# Minibinder mutations against a DUF4825 domain-containing protein

The target is a DUF4825 domain-containing protein from *Desulfotruncus arcticus*.

Target sequence: MLQYKSPYIGDASNVSNLLNELPFGEYKNKISLDTEKEPYGLSADYDLTQFHESDMDFIYKTILRNSAVLFSLIENLDTIRYNIKMGNSSYNYEFTRSSLEKIYFDQDLREYSRDQGEFAKLISFKDIPSLLPRPR

Starting binder sequence: MEVEYENLRAEYDVSPKDNSFYIRIDVLGDVSKKDFQEFLALFEKSARESGLSPEEARPLFLPILDLFRAAQ

In silico complex, binder last:
Amino acid sequence: MLQYKSPYIGDASNVSNLLNELPFGEYKNKISLDTEKEPYGLSADYDLTQFHESDMDFIYKTILRNSAVLFSLIENLDTIRYNIKMGNSSYNYEFTRSSLEKIYFDQDLREYSRDQGEFAKLISFKDIPSLLPRPR
Amino acid sequence: MEVEYENLRAEYDVSPKDNSFYIRIDVLGDVSKKDFQEFLALFEKSARESGLSPEEARPLFLPILDLFRAAQ
Repeated sequence: MLQYKSPYIGDASNVSNLLNELPFGEYKNKISLDTEKEPYGLSADYDLTQFHESDMDFIYKTILRNSAVLFSLIENLDTIRYNIKMGNSSYNYEFTRSSLEKIYFDQDLREYSRDQGEFAKLISFKDIPSLLPRPR
Repeated sequence: MEVEYENLRAEYDVSPKDNSFYIRIDVLGDVSKKDFQEFLALFEKSARESGLSPEEARPLFLPILDLFRAAQ
């Protein structure tokens, strides 16, 4: 996936090819880019109708991990919105780079794509727990 | 709809007619345990006042709960 590293979100073919290699890539329909002004955004449509509501935790964790990879590789990307269709329901989740970094990584995600060793750390994460203090 | 307390903000929208849900969570700075507790109470109140049943609100709470989940 490091071959998709780019300073710019505006290369739609690069972004689409990267999304095809990420989990759920076979369920991706359409993408849209918002590149006229900052914050620069990606919107991606997925049809996950074959999944159940009981899979939503898995789906959410998967798109969270996908977002970390996208923010690591696409250096000027600021927001990612996932528009997920499941039968007659639509679940729309949006992530920002700044919040993802603060909540889950406490570092600039671009640093994970500086070489193959750092990138291997990122893609090896199976669970990405929150760094925020728990309210219990 | 928007819920904000200190450095935590959630923007969400519910369209029951279309079975459509949207949520985005922003963390604008450092967050204390107390700030999280207050934010959760405000978010729960906002969802109730929007007329959502617990089942209808469940997709909105997934990001909120994951945001503060401990490692297993």

All structures and effects described here are computed predictions, and none has been confirmed by experiment.

## The binder's helices and third strand

Step 1 introduces P59S in binder helix 2, where the proline rests against target Y91 and its backbone hydrogen-bonds to target Y93. The variant underperforms the starting design in silico. Serine keeps no steady contact, and binder R24 and A71 lose touch with target T96 and P129. A small polar side chain is probably a poor substitute for a nonpolar ring beside tyrosine.

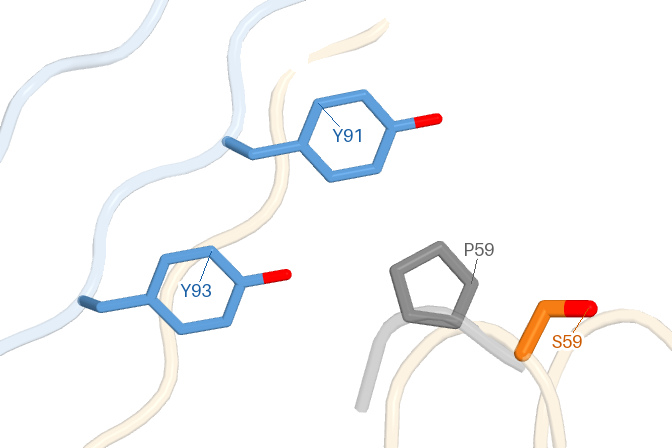
P59S beside target Y91 and Y93, with the old side chain in gray, the new one in orange and target residues in blue. In every panel, a dashed line is a polar contact in that particular model; a bond that most other predictions lack is treated as absent in the text.

Step 2 combines F21E and D26P in strand 3. F21 lies against target Y91 and pairs through its backbone with target S90 and N92, while D26 only grazes target T96 and S99. The pair is predicted to destabilize the complex severely, and no reliable binding mode emerges. Charge at an aromatic site could be responsible, as could a proline in the strand.

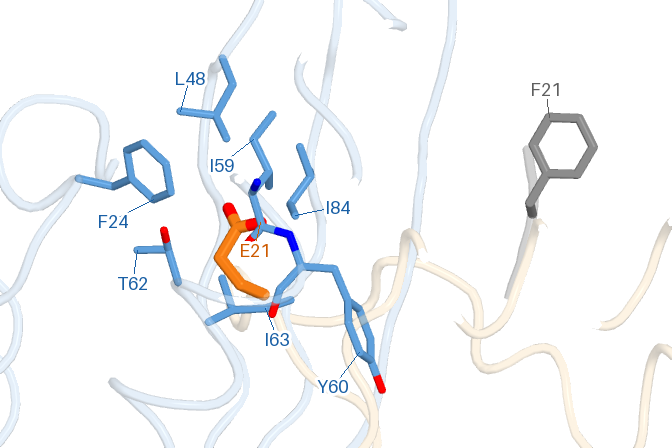
F21E, with the variant laid onto the earlier pose, shown with target residues including F24, L48, I59 and Y60.

Step 3 tests K33L in helix 1, where lysine lies along target R134, P135 and R136. The score is essentially unchanged, and the parent sequence stays. Leucine merely brushes target P133, so the lysine's contacts with the target's tail appear dispensable.

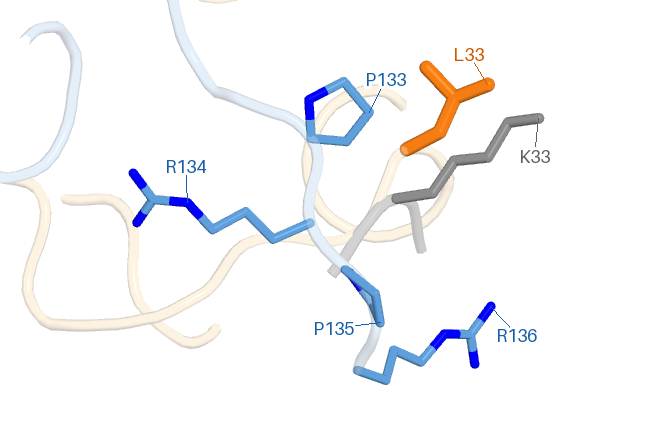
K33L near target P133, R134, P135 and R136.

In step 4, P59E replaces the proline that meets target Y91 and Y93. The mutation is predicted to diminish binding sharply. Glutamate finds no stable partner. Although binder I25 gains a backbone hydrogen bond to target S99, P63 parts from target Y93, and D66 from target Y60 and Y104. As with serine, a polar replacement seems unable to seat helix 2 as proline does.

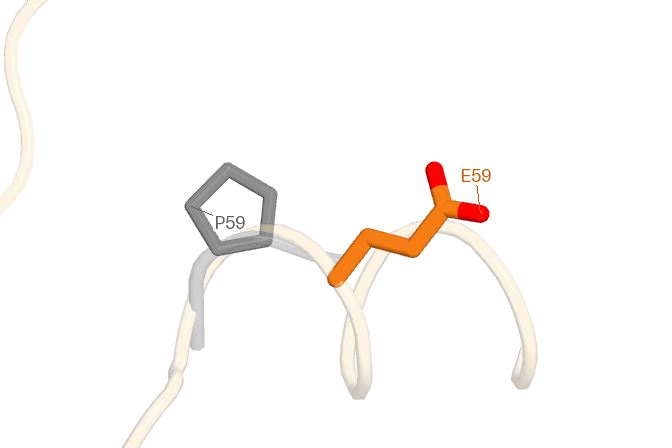
P59E, with the old binder laid onto the new pose and no target residue close enough to draw.

Step 5 pairs G29M with R69W. The loop residue G29 hardly reaches target K102, while R69 in helix 2 shares a backbone hydrogen bond with target S130 and sits near the like-charged K61. This variant is inferior by the score. Methionine adds no real contact, and tryptophan holds none steadily. Binder D66 gains a salt bridge to target K61, but L67 and A71 leave target L132 and P129. The larger side chains apparently bury little, though neither can be blamed individually.

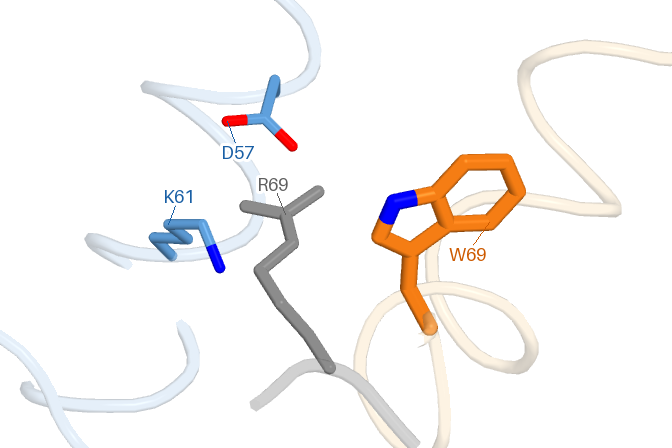
R69W near target D57 and K61.

## Helix 2 and the surface around target Y60

Step 6 makes P63W, replacing a proline that nestles against target Y60 and Y93. It underperforms the parent sequence by a wide margin in silico. Tryptophan still touches both tyrosines, but the binder shifts, gaining contacts with target S99 and losing those with T96, S130 and P135. The bulky ring is probably too large for this site.

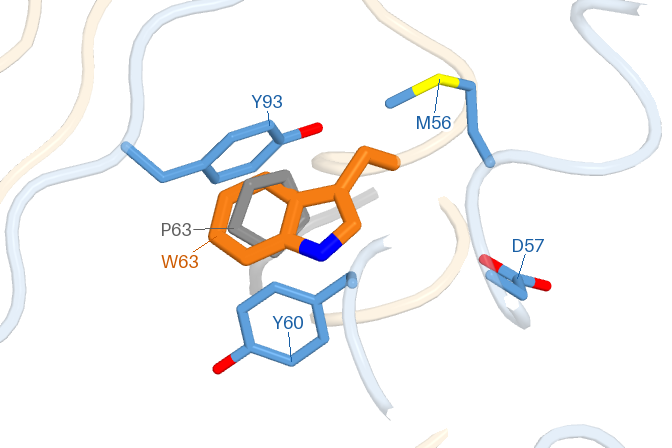
P63W among target M56, D57, Y60 and Y93, with the old binder laid onto the new pose.

Step 7 joins L62V and L67R. L62 contacts target M56 and D57, while L67 contacts target I103 and L132 and makes a backbone hydrogen bond to S130. Together they are predicted to destabilize the complex greatly, leaving its arrangement uncertain. Arginine brings charge to a hydrophobic patch, and valine is shorter and less suited to a helix, so either could contribute.

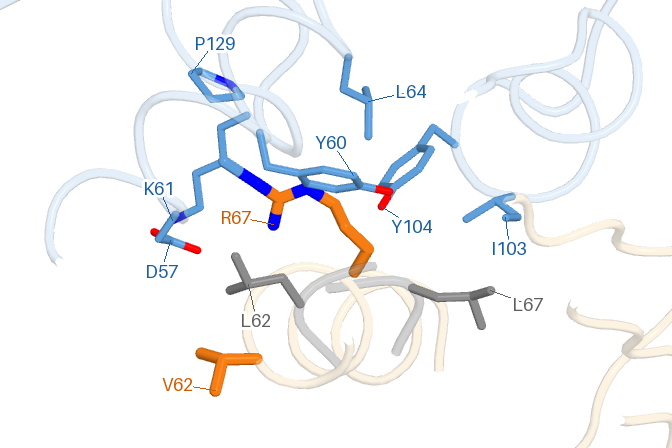
L67R and L62V with target residues including D57, Y60, I103 and Y104.

Step 8 tries P63A at the proline that touches target Y60 and Y93. The result is far inferior by the score. Alanine reaches only Y60, and the binder again moves toward target S99 and away from the tail. With both a larger and a smaller residue faring badly, proline's particular shape seems to matter.

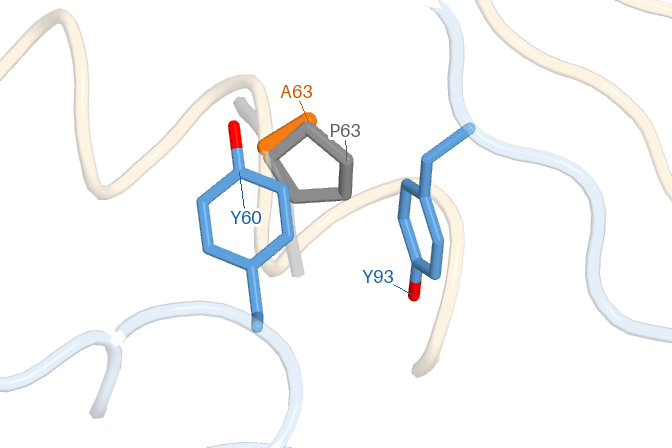
P63A beside target Y60 and Y93.

Step 9 combines I25A and R69Q. I25 in strand 3 skims target S99, and R69 bonds to the backbone of target S130 near K61. The pair is predicted to diminish binding. In a shifted pose, glutamine meets target P129 and binder A70 reaches Y104, while contacts with target S130, L132 and P135 disappear. Trimming I25 might loosen the binder's own core, but the two effects cannot be separated.

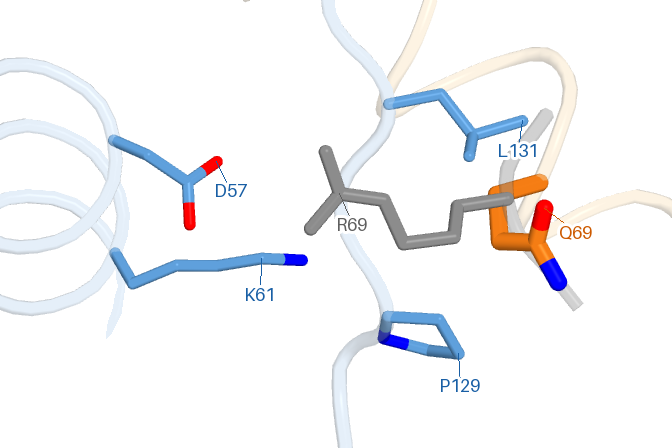
R69Q near target D57, K61, P129 and L131.

## The strand pairing and the end of helix 2

Step 10 introduces Y22I in strand 3. The tyrosine lies across target R81, N92 and E94 and hydrogen-bonds to E94. In silico, the variant underperforms heavily and cannot be placed on the target with confidence. Isoleucine suits strands, but it lacks the flat ring and hydroxyl that this polar surface probably needs.

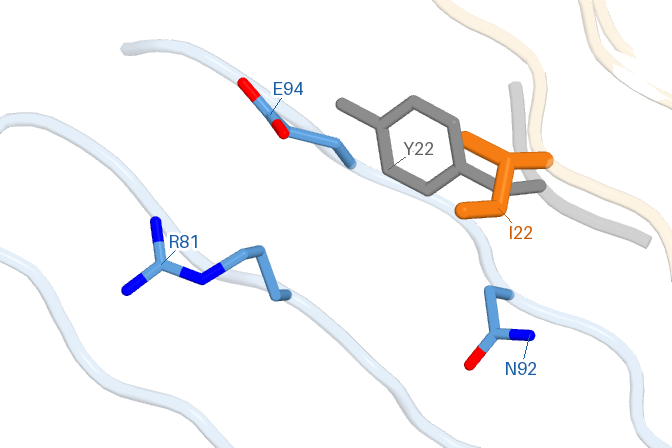
Y22I opposite target R81, N92 and E94.

Step 11 tests D66S in helix 2, where aspartate contacts target Y60 and hydrogen-bonds to target Y104. The mutation is predicted to stabilize the complex, and the variant becomes the parent sequence. Serine keeps both interactions. The binder shifts, with I25 and V27 adding contacts to target S99 and F36 meeting target I103, while links to target S130, L132 and P135 are lost.

A neutral hydroxyl may be easier to bury between tyrosines than a carboxylate. The shift alone is unlikely to explain the gain, since similar changes accompany both mutations of P63.

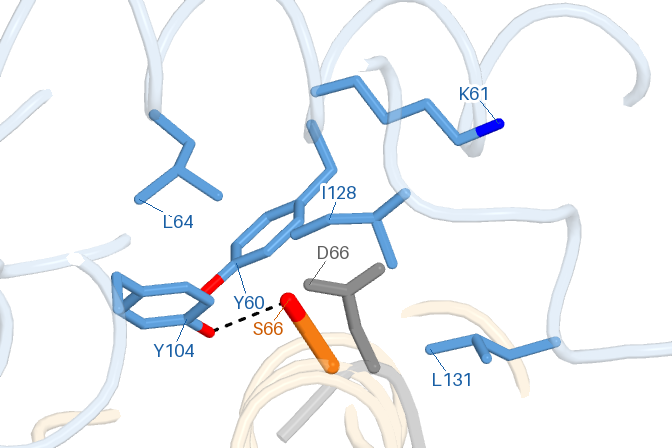
D66S with target residues including Y60, K61, L64 and Y104.

Step 12 adds E55L and L65Y, both in helix 2. E55 has no lasting target contact, and L65 only grazes target L131. The variant performs on a par with its parent in silico and is not retained. L55 remains unengaged, Y65 reaches target P133, and binder R69 hydrogen-bonds to the backbone of target S130. Extra contacts with the tail seem to be worth little.

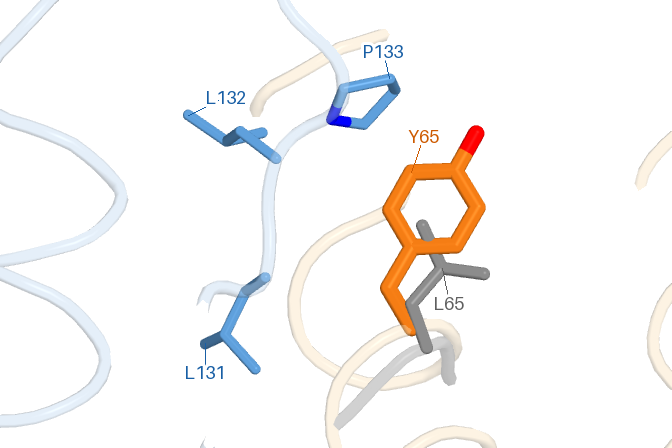
L65Y near target L131, L132 and P133.

Step 13 changes strand 3 with S20P and V27Y. S20 touches target S90, while V27 fits against target S99, K102 and I103 and makes a backbone hydrogen bond to S99. A steep loss of binding is predicted, with no dependable pose. Proline could distort the paired strand, and tyrosine could overfill the valine's site.

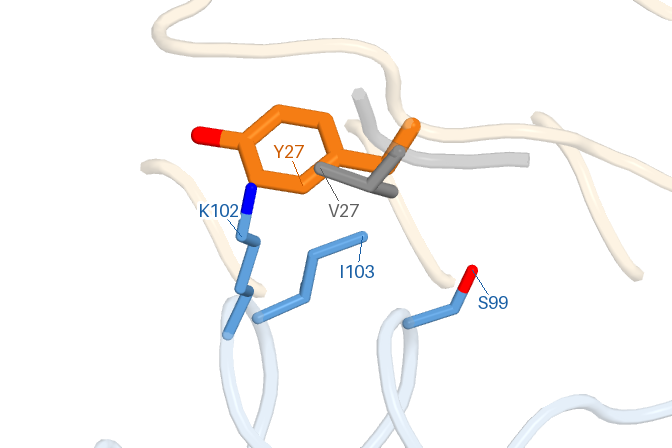
V27Y beside target S99, K102 and I103.

Step 14 combines L67M and R69E. In the current parent, L67 rests on target I103 and Y104 with a backbone hydrogen bond to Y104, and R69 has only glancing contact with target P129 and S130. The double mutant is superior by the score and becomes the new parent sequence, with S66 retained.

Methionine preserves the leucine's contacts, and glutamate lightly touches target K61. A flexible side chain may fit the hydrophobic patch better, and a negative charge may suit the nearby lysine. No salt bridge appears, however, and neither mutation is tested alone.

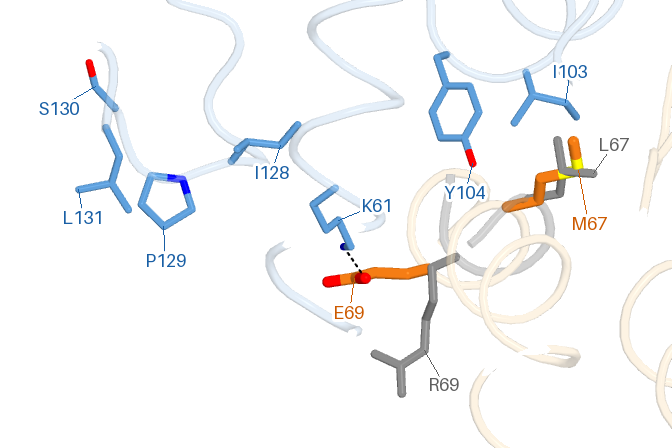
L67M and R69E with target residues including K61, I103, Y104 and P129.

## Along strand 3 and its surroundings

Step 15 makes L28K in the loop after strand 3, where leucine scarcely meets target K102. Predicted binding is about the same, so the parent sequence is kept. Lysine makes no persistent contact, consistent with a position at the margin of the interface.

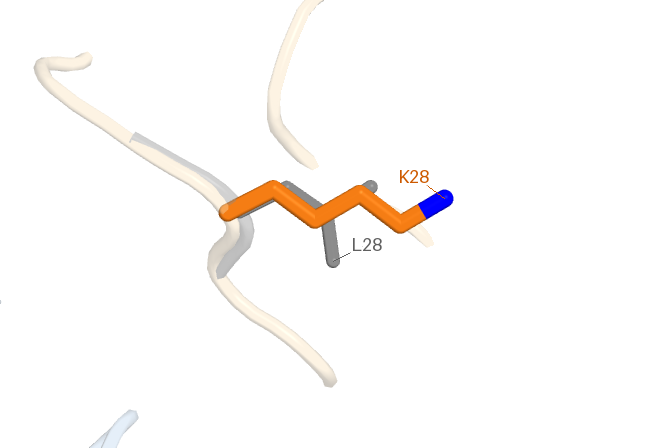
L28K, with no target residue close enough to draw.

Step 16 introduces D26Q, replacing an aspartate in faint contact with target T96 and S99. The mutation is predicted to destabilize the complex markedly. Glutamine has no steady partner, and although binder E69 reaches target P129, Y22 loses its hold on target R81 and E94. The slight contacts of D26 do not explain so large an effect, but it may help position the strand indirectly.

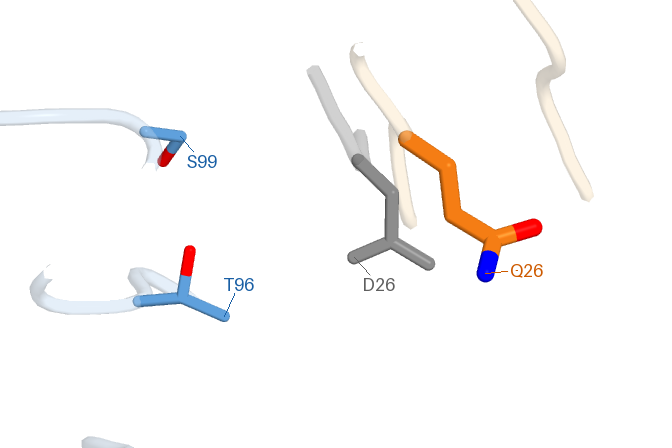
D26Q near target T96 and S99.

Step 17 tests N19D in strand 3, where asparagine touches target S89 and pairs with the backbone of target S90. The variant is level with the parent by the score and is not carried forward. Aspartate keeps both interactions and adds a hydrogen bond to S89. A bond at this end of the strand may offer little advantage over one to water.

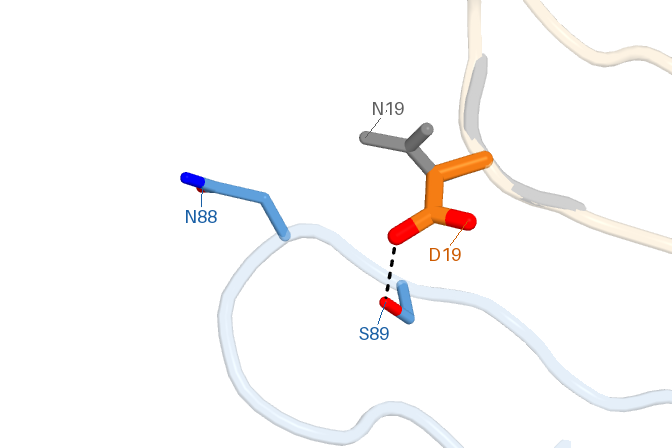
N19D beside target N88 and S89.

Step 18 pairs R24Y with L62I. R24 lies against target E94 and T96 and forms a salt bridge with E94, while L62 contacts target M56, D57 and Y60. The combination is predicted to diminish binding substantially. Both new residues keep the same neighbors, but the salt bridge is gone, binder Y22 no longer lies against target R81 and E94, and I25 loses its bond to target S99. Lost charge pairing is a plausible cause, though isoleucine's branching in the helix may also contribute.

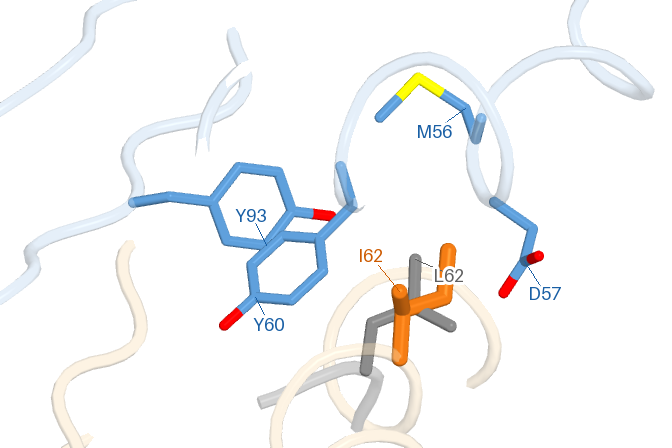
L62I among target M56, D57, Y60 and Y93.

## The complete interface

The best design is the parent sequence from step 14, carrying D66S, L67M and R69E. It outperforms the starting design in silico, and its interface is predicted with confidence.

Final binder sequence: MEVEYENLRAEYDVSPKDNSFYIRIDVLGDVSKKDFQEFLALFEKSARESGLSPEEARPLFLPILSMFEAAQ

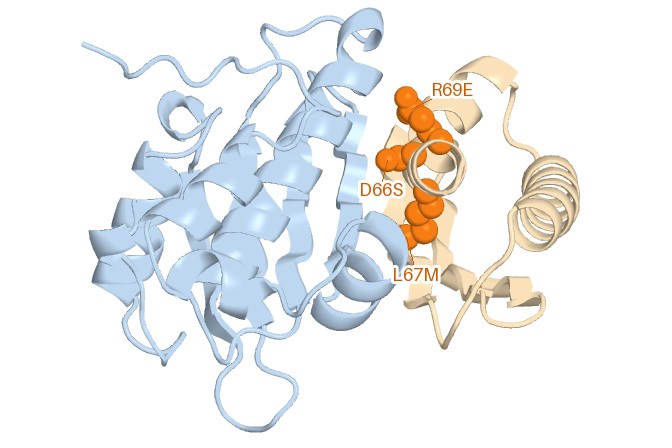
The final complex, with the target in pale blue, the binder in pale orange and the side chains that differ from the start as orange spheres.

The predictions favor a binder strand that pairs with the target backbone at S90, N92 and E94. Along it, aromatic F21 covers target Y91 and Y93, Y22 offers a ring and hydroxyl to target R81, N92 and E94, and positive R24 pairs with E94. Compact V27 fits against target S99, K102 and I103. Among these side chains, only Y22 is tested alone. D26 is also worth keeping despite its minimal contact.

On helix 2, the predictions favor prolines at 59 and 63 against target Y91, Y93 and Y60, with leucine at 62 beside target M56. Position 66 suits a small, neutral hydrogen-bonding residue facing target Y104. A hydrophobic residue at 67, against target I103 and Y104, is favored together with an acidic one at 69, near target K61.

Changes to avoid are polar residues at 59, resizing at 63, isoleucine at 22 and glutamine at 26. On the weaker evidence of paired mutations, the same goes for prolines in strand 3, charge at 21 or 67, bulk at 27, and valine or isoleucine at 62. The changes tried at binder positions 19, 28, 33, 55 and 65 make little predicted difference, and contacts with the target's tail appear optional.